Designing a small binder for BrxF

The target is BrxF, a P-loop-containing protein of the BREX-3 system from Bacillaceae, and the sequence used may be just one domain of it. The site is a mostly helical surface, bordered by loops and a strand.

Target sequence: MEDTLLYKIESELKSIHMRRHQLLFVVSESFNRDISFIAKQIGIPNINLNYELSKVLKNIPAKKRHRNVSNSLKQIVREKNSTILVIDHIEILYDPQLQQDPVALLEDISRNYTLIVSWSGKTNGENLVYADQDHVEYYKRDKTDGVILSQ

Starting binder, a 64-residue miniprotein: MKIKKDSDLGFMVRFVKDVAKKVGKKLEEKLYELSEETFKKYVKIAERYMETEDEEILKEFEKV

The two are predicted to dock like this:
Amino acid sequence: MEDTLLYKIESELKSIHMRRHQLLFVVSESFNRDISFIAKQIGIPNINLNYELSKVLKNIPAKKRHRNVSNSLKQIVREKNSTILVIDHIEILYDPQLQQDPVALLEDISRNYTLIVSWSGKTNGENLVYADQDHVEYYKRDKTDGVILSQ
Amino acid sequence: MKIKKDSDLGFMVRFVKDVAKKVGKKLEEKLYELSEETFKKYVKIAERYMETEDEEILKEFEKV
């Protein structure tokens, strides 16, 4: 069986090292697929960010958590001992307590690591949106240097 | 009690939800109605599942 998502990811990976931000967003709702399966197929590490970041942050006093997100994520990435990774379940990054810009954070890391990121929100082909405008976790980025894969 | 809005550990609800989905919709729906004490027990069960991938651990949710 040919897998359209796997083919598209492998195609983008052929040239991603040439980019300043080696970042590929997979809009997972569009593909109705578990991106962790792709990590297995390619043979690269997978990060469940909701879990791995929570594990680190729970041991940090609440007042200091927002200042430690970037360094914690960089350490999680470094400890995988790979220059290419899949990151899924990223919803923790929208938590207001953490005060993060998720796309900016991932762009920063993607200068040194190739990141294949599952985006659980929506896109119009250029933007990345999570939640409705009324939601406390609402996030919109109008444009990213990352590549967006959707249908 | 709404765990997500008023709890110090509210940010952890997301990964617990990811694990609870493996048990079923009934458990996933209960997460937002749990006391903080019960939620903390769920967190420990979910952490053990994530560290071991042992499906038998998921049965512990029924005991809480």

Every structure and binding outcome here is computed, not measured. Each mutant is compared with the parent sequence, the best design up to that point. Swapped residues always belong to the binder, and the partners they touch belong to the target.

What happens with Phe11→Lys + Glu51→Asp? Phe11, in the first helix, lies against the target's Ser54, Leu57, Lys58, Arg65 and Ile92. Glu51, in the third, leans on and hydrogen-bonds to Tyr51 and pairs with Lys55. The mutant ranks far lower, with no reliable placement on the target. A charge probably suits the partly greasy patch poorly, though the shorter acid may also cost something.

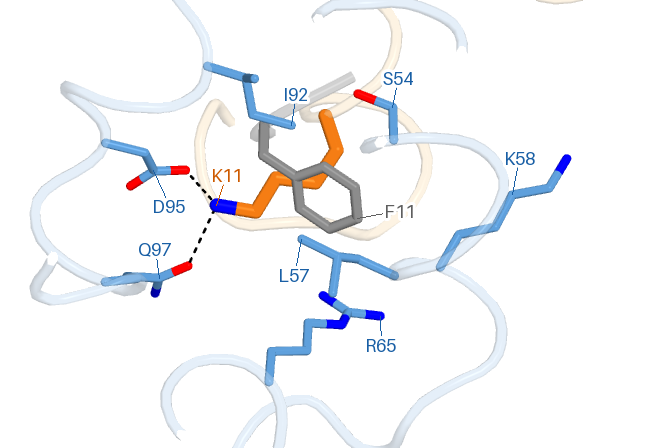
Phe11→Lys near the target's Leu57, Lys58, Arg65 and Ile92, with the old side chain gray, the new one orange and target residues blue. These views use one predicted model apiece and draw its polar contacts as dashes; a bond that most other predictions lack is treated as absent in the text.

How about Asp18→Glu + Val23→Ser + Met50→Tyr? In the first helix, Asp18 hydrogen-bonds to Asn50 and touches His89, while Val23 has no lasting partner. Met50, in the third, rests against Asn48 and Tyr51. This mutant is predicted to bind worse. Both Glu18 and Tyr50 add hydrogen bonds, but Glu18 sits near the target's negative Glu91, and the binder's Glu51 loses its salt bridge. Extra hydrogen bonds need not mean a better design.

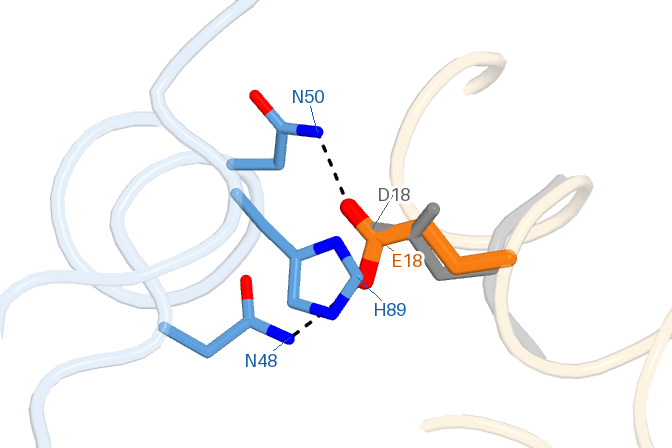
Asp18→Glu beside the target's Asn48, Asn50 and His89.

What does Asp8→Phe + Glu47→Tyr do? Asp8, in the opening loop, holds Arg65 by a backbone hydrogen bond and a salt bridge, and Glu47, in the third helix, pairs with Lys58. The design ranks far lower and finds no dependable position. Removing acids that face a positive surface is a plausible cause.

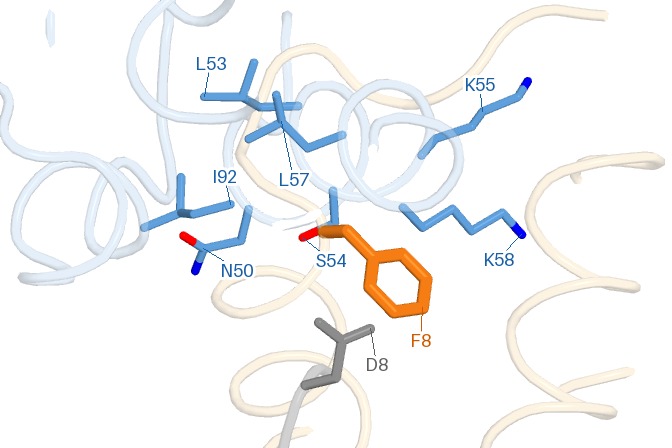
Asp8→Phe overlaid on the parent's pose, with the target's Ser54, Leu57 and Lys58.

And Phe11→Glu + Glu47→Asn, which changes the ring beside Leu57 and Ile92 and the partner of Lys58? Predicted binding is much worse, and the model cannot settle on a complex. Even with basic target residues nearby, an acid probably cannot replace the ring's nonpolar contact.

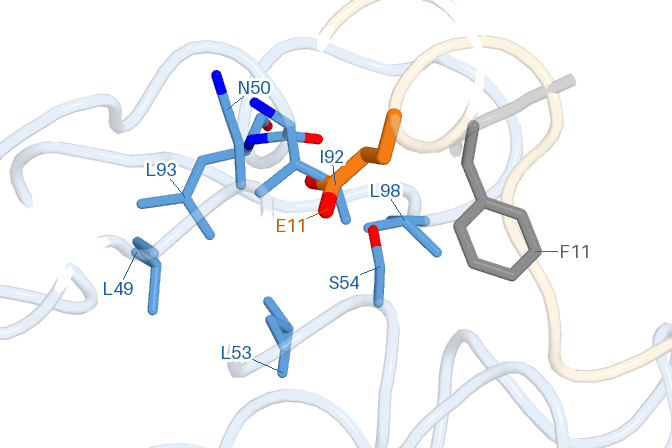
Phe11→Glu overlaid on the parent's pose, with the target's Asn50, Ser54 and Ile92.

Where does Asp18→Arg + Glu47→Ile lead, given that these acids meet Asn50 and His89, and Lys58, respectively? It ranks far lower, with an uncertain binding arrangement. Arginine may be too long for the polar niche, and isoleucine cannot form a salt bridge.

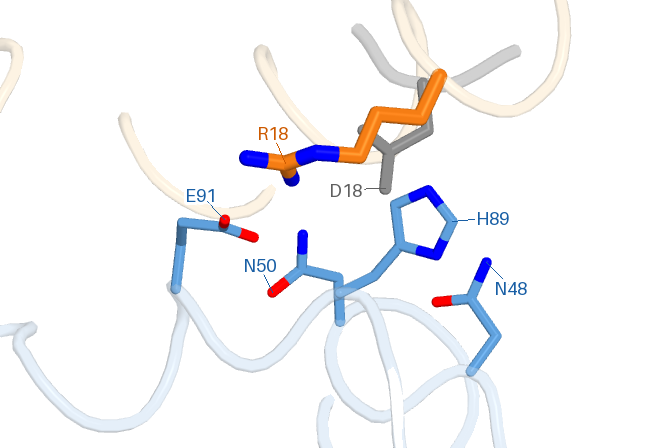
Asp18→Arg overlaid on the parent's pose, with the target's Asn50, His89 and Glu91.

What of Asp8→Glu + Asp18→Asn + Glu51→Asp, conservative swaps at the partners of Arg65, of Asn50 and His89, and of Tyr51 and Lys55? The mutant is predicted to bind far worse. Glu8 only grazes the target, Asn18 keeps Asn50 but loses His89, and Asp51 keeps its hydrogen bond but not its salt bridge. Small changes in reach and charge seem to add up.

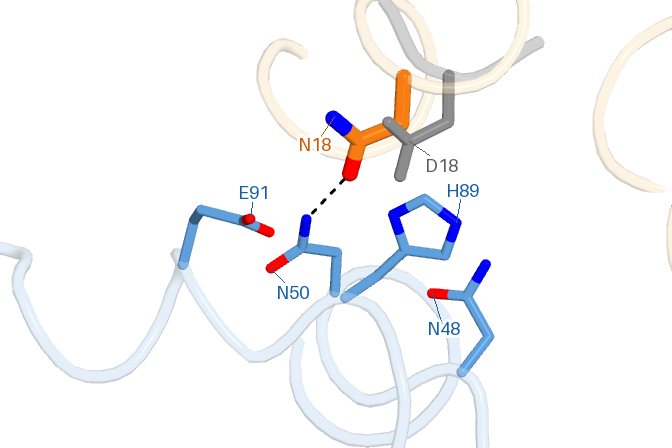
Asp18→Asn among the target's Asn48, Asn50, His89 and Glu91.

How does Phe15→Gly + Glu47→Ser fare? Phe15, in the first helix, covers Asn50, Tyr51 and Ser54, and Glu47 pairs with Lys58. The result ranks far lower. Gly15 hardly reaches the target, and Ser47 trades the salt bridge for a hydrogen bond to Tyr51. Glycine probably leaves a gap and may loosen the helix too.

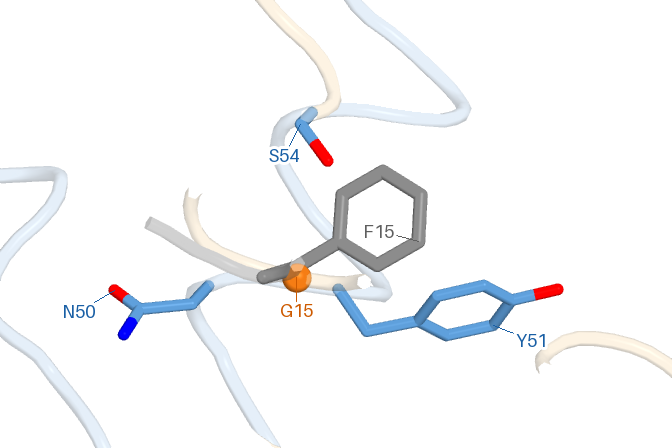
Phe15→Gly facing the target's Asn50, Tyr51 and Ser54.

What follows from Phe15→Val + Asp18→Gly + Glu51→Leu, whose original residues together surround the target's Asn50 and Tyr51? Binding is predicted to be much worse, and no trustworthy complex emerges. Losing a ring and two polar side chains may strip too much from one area, but their shares cannot be separated.

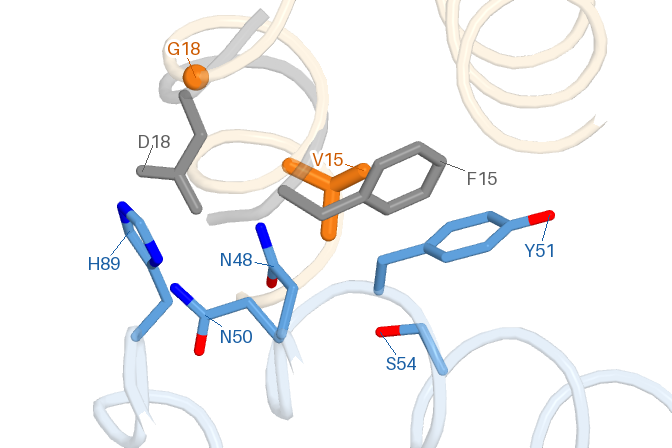
Asp18→Gly + Phe15→Val overlaid on the parent's pose, with the target's Asn50, Tyr51 and His89.

What about Phe11→Asn + Glu47→Arg, at the residues that meet the Leu57 patch and Lys58? This pair ranks far lower, with its placement unresolved. Asparagine offers little nonpolar surface, and arginine may repel the lysine that glutamate attracted.

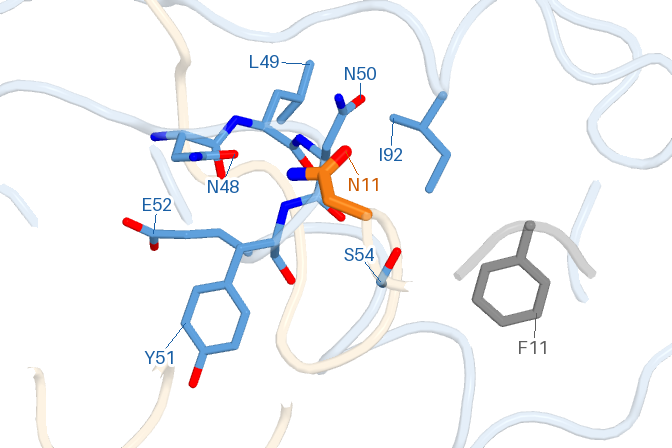
Phe11→Asn overlaid on the parent's pose, with the target's Asn50, Ser54 and Ile92.

What comes of Phe11→Pro + Met12→Phe? Phe11 occupies the Leu57 patch, and its helix neighbor Met12 touches Ser54 and Lys58. The mutant is predicted to bind better and becomes the parent sequence. The binder shifts: Pro11 nestles against Ser54, Leu57 and Arg65, with a backbone hydrogen bond to Ser54, while Phe12 spreads across Tyr51, Ser54, Lys55 and Lys58. The binder's Glu47 and Glu51 lose their salt bridges, but its Glu53 gains one to Lys40. Proline is tolerated near the start of a helix, and its compactness may let the neighboring ring settle in, though neither swap is tested alone.

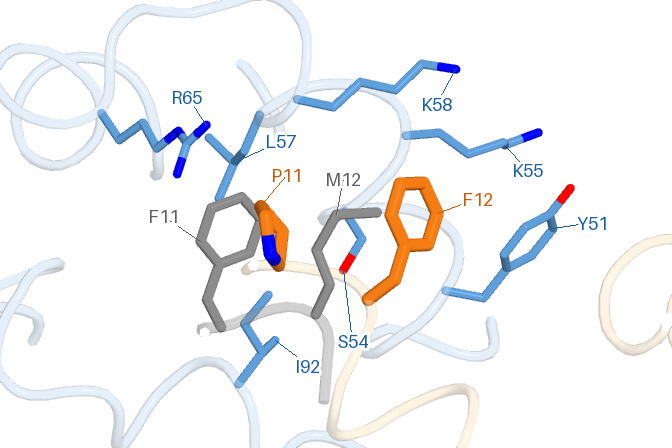
Phe11→Pro + Met12→Phe against the target's Tyr51, Ser54, Lys55, Leu57, Lys58 and Arg65.

How does this parent take Pro11→Gln + Asp18→Asn? Pro11 has the contacts just described, and Asp18 now hydrogen-bonds to both Asn50 and His89. The mutant ranks far lower. Gln11 hydrogen-bonds to Arg65 but leaves Leu57, Asn18 loses the hydrogen bond to His89, and the binder's loop loses its backbone bonds to Arg65. The new polar contact apparently cannot make up for these losses.

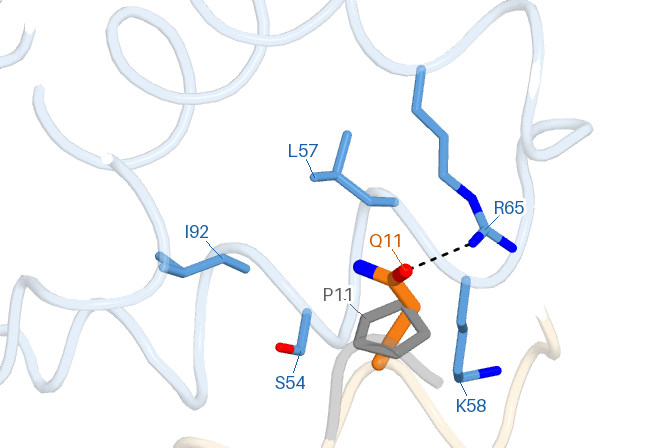
Pro11→Gln near the target's Ser54, Leu57, Lys58 and Arg65.

What is the effect of Asp8→Glu + Phe12→Met + Arg14→Gln? Asp8 now only brushes the target, and Phe12 spans Tyr51 to Lys58. Arg14, in the first helix, lies along Asn50, Glu91 and Ile92 and forms salt bridges with Asp95 and Glu137. Predicted binding is worse. Glu8 remains marginal, Met12 misses Tyr51 and Lys55, and Gln14 makes neither salt bridge. Both the lost ring and the lost charge probably matter.

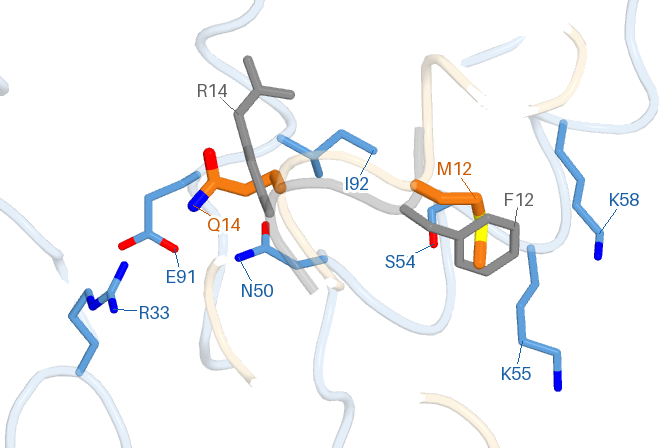
Arg14→Gln + Phe12→Met with the target's Asn50, Ser54, Lys58 and Glu91.

And Leu9→Tyr + Met50→Gln? Leu9, in the opening loop, has no regular partner, and Met50 now touches only Asn48. This mutant ranks higher, and both swaps are carried forward. Tyr9 leans on Lys58, while Gln50 hydrogen-bonds to Asn48 and reaches Tyr51. The binder's Glu51 also regains Lys55. A ring suits the hydrocarbon stem of a lysine and an amide suits an asparagine, so either swap could be responsible.

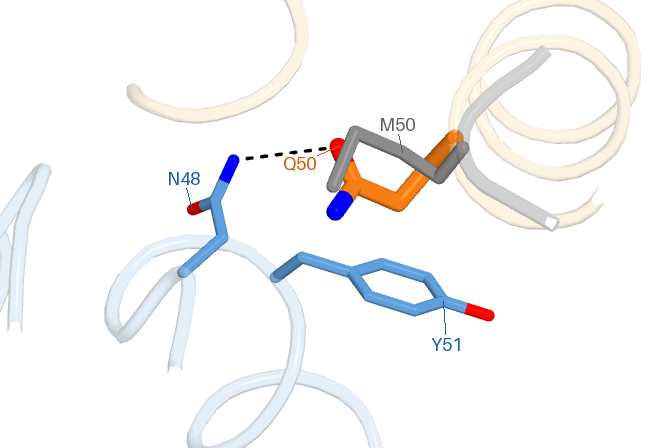
Met50→Gln beside the target's Asn48 and Tyr51.

What happens with Asp8→Arg + Glu53→Phe, where Asp8 rests against Lys58 and Glu53, in a loop, pairs with Lys40? The mutant ranks about the same, and the parent sequence stays. Arg8 hydrogen-bonds to Asn59 but brings positive charge near Lys58, Tyr9 loses that lysine, and Phe53 finds no partner. Gains and losses may cancel, or these acids may matter little in this pose.

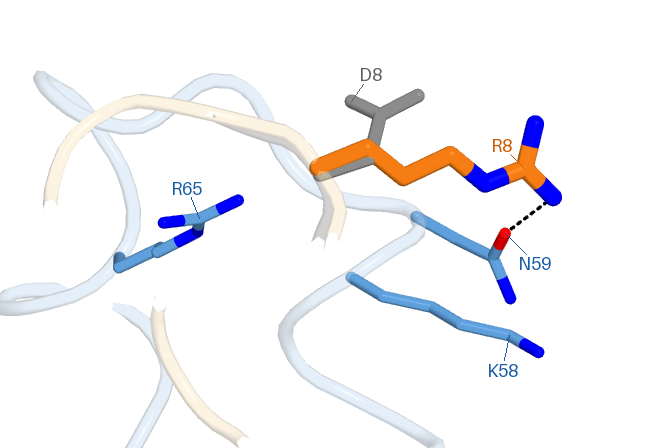
Asp8→Arg near the target's Lys58, Asn59 and Arg65.

How about Phe15→Tyr + Glu53→Ile, replacing the ring against Asn50 and Tyr51 and the partner of Lys40? The design is predicted to bind worse. Tyr15 keeps both contacts and adds Asn48, Ile53 stays off the target, and the binder's Asp18 loses its hydrogen bond to His89. Since the previous mutant tolerates losing Glu53, the added hydroxyl is the likelier culprit, perhaps by disturbing this polar corner.

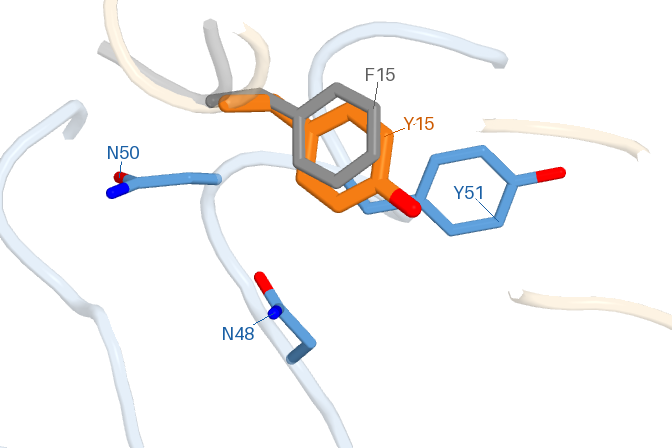
Phe15→Tyr with the target's Asn48, Asn50 and Tyr51.

What does Pro11→Ala + Asp18→Glu bring? Pro11 sits against Ser54, Leu57 and Arg65, and Asp18 bonds to Asn50 and His89. The mutant ranks far lower. Ala11 keeps the backbone bond and touches Lys58 but leaves Leu57 and Arg65. Glu18 keeps its bonds and adds Asn48. Alanine may be too small for the patch, although the longer acid could share the blame.

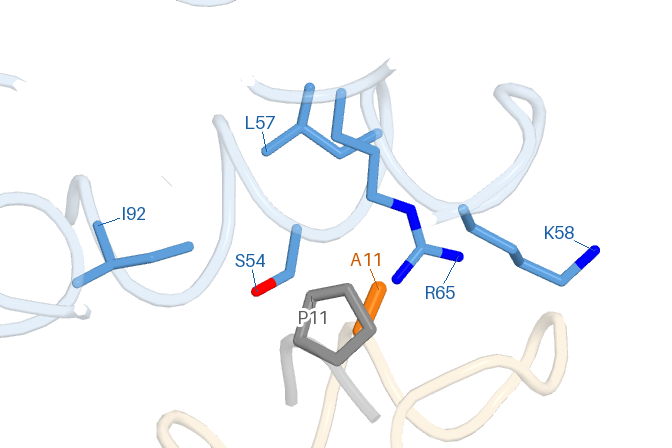
Pro11→Ala facing the target's Ser54, Leu57, Lys58 and Arg65.

Where does Lys5→Pro + Asp8→Pro + Glu53→Gln land? These loop residues meet Gln97, Lys58 and Lys40, respectively. Predicted binding is essentially unchanged, so the swaps are not kept. Pro5 skims the surface, Pro8 still touches Lys58, and Gln53 has no partner. The binder's Asp6 also lets go of the target, and its Gln50 loses a hydrogen bond. These loop contacts appear dispensable.

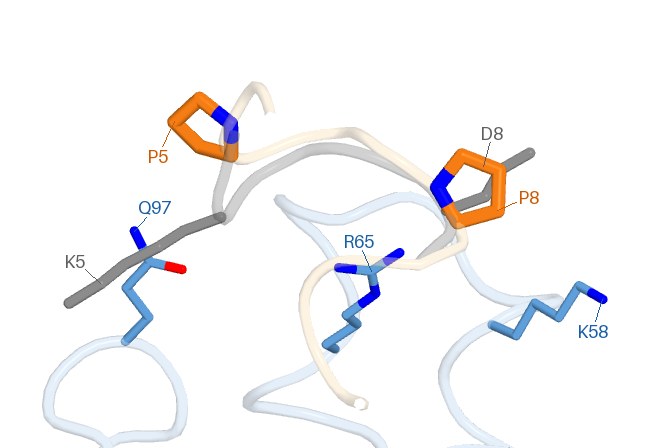
Asp8→Pro + Lys5→Pro near the target's Lys58, Arg65 and Gln97.

What of Asp6→Ser + Tyr9→Asp? In the opening loop, Asp6 touches Ala62 and hydrogen-bonds to Gln97, and Tyr9 leans on Lys58. This one ranks lower. Ser6 scarcely reaches Ala62, while Asp9 forms a salt bridge with Lys58. An exposed ion pair may be worth less here than a ring, though the serine may contribute.

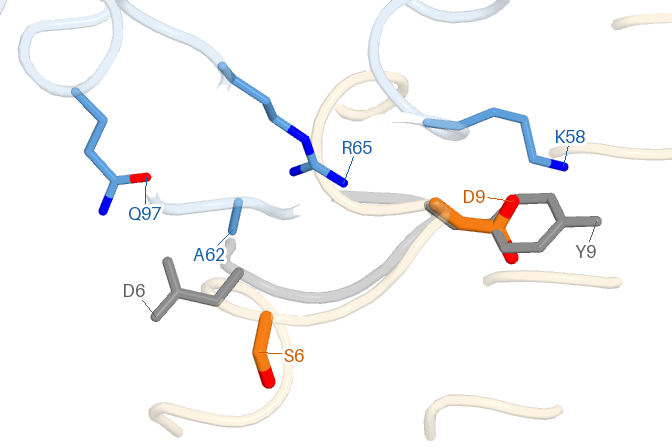
Asp6→Ser + Tyr9→Asp with the target's Lys58, Ala62 and Gln97.

And Lys5→Pro + Ala20→Leu + Glu53→Gln? Lys5 touches Gln97, Glu53 pairs with Lys40, and Ala20, in the first helix, has no consistent target contact. The mutant is predicted to bind better and becomes the parent sequence. Pro5 only grazes Arg65 and Gln97, and neither Leu20 nor Gln53 engages the target, so the contacts do not explain the gain. The earlier mutant with Pro5 and Gln53 ranks level, which points to Leu20, perhaps steadying the binder's fold. That mutant also carries Pro8, however, so the comparison is imperfect.

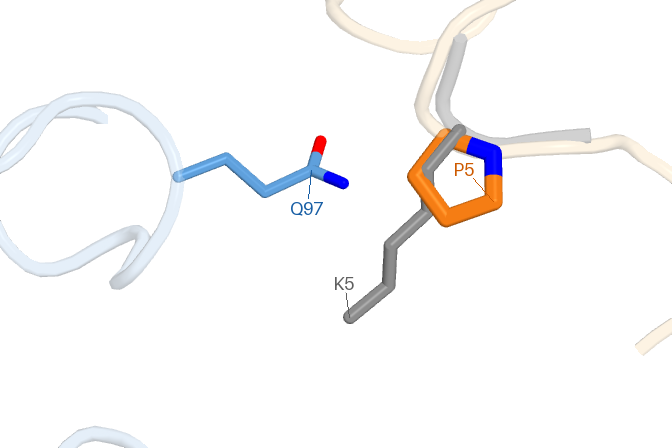
Lys5→Pro beside the target's Gln97.

This last mutant is the best overall. It ranks far higher than the start, has a confidently predicted interface, and carries Lys5→Pro + Leu9→Tyr + Phe11→Pro + Met12→Phe + Ala20→Leu + Met50→Gln + Glu53→Gln.

Final binder: MKIKPDSDYGPFVRFVKDVLKKVGKKLEEKLYELSEETFKKYVKIAERYQETQDEEILKEFEKV

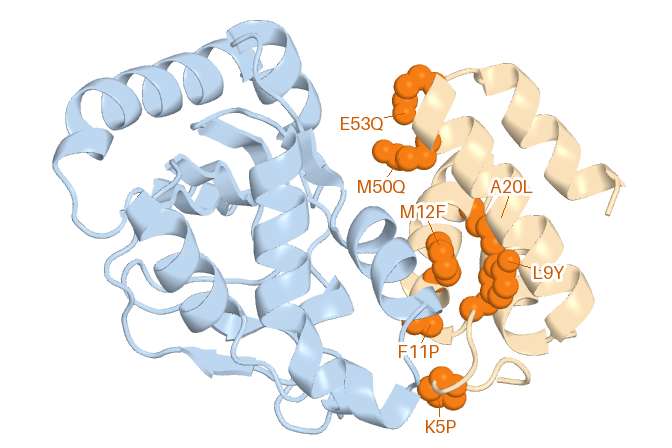
The whole final complex, with the target pale blue, the binder pale orange and the side chains that differ from the start as orange spheres.

So what does BrxF want from a binder? Although the swaps come in groups, the predictions favor an interface carried by the binder's first helix. Position 11 suits a nonpolar residue that reaches the target's Leu57, best seen as proline next to Phe12, whose ring covers the stretch from Tyr51 to Lys58. Position 15 favors phenylalanine against Asn50 and Tyr51. Position 14 favors arginine for the acidic Asp95 and Glu137, and position 18 a short acid for Asn50 and His89.

Around that core, the predictions favor the binder's Tyr9 against Lys58, Gln50 bonded to Asn48, and Glu51 reaching Tyr51 and Lys55. Binder positions 5, 8 and 53 look more forgiving in the later designs. They disfavor mutants with charged, polar or very small residues at position 11, replacements for Phe15 or Asp18, or a shortened acid at 51, and they give little reward for new hydrogen bonds that come at the expense of close nonpolar contact.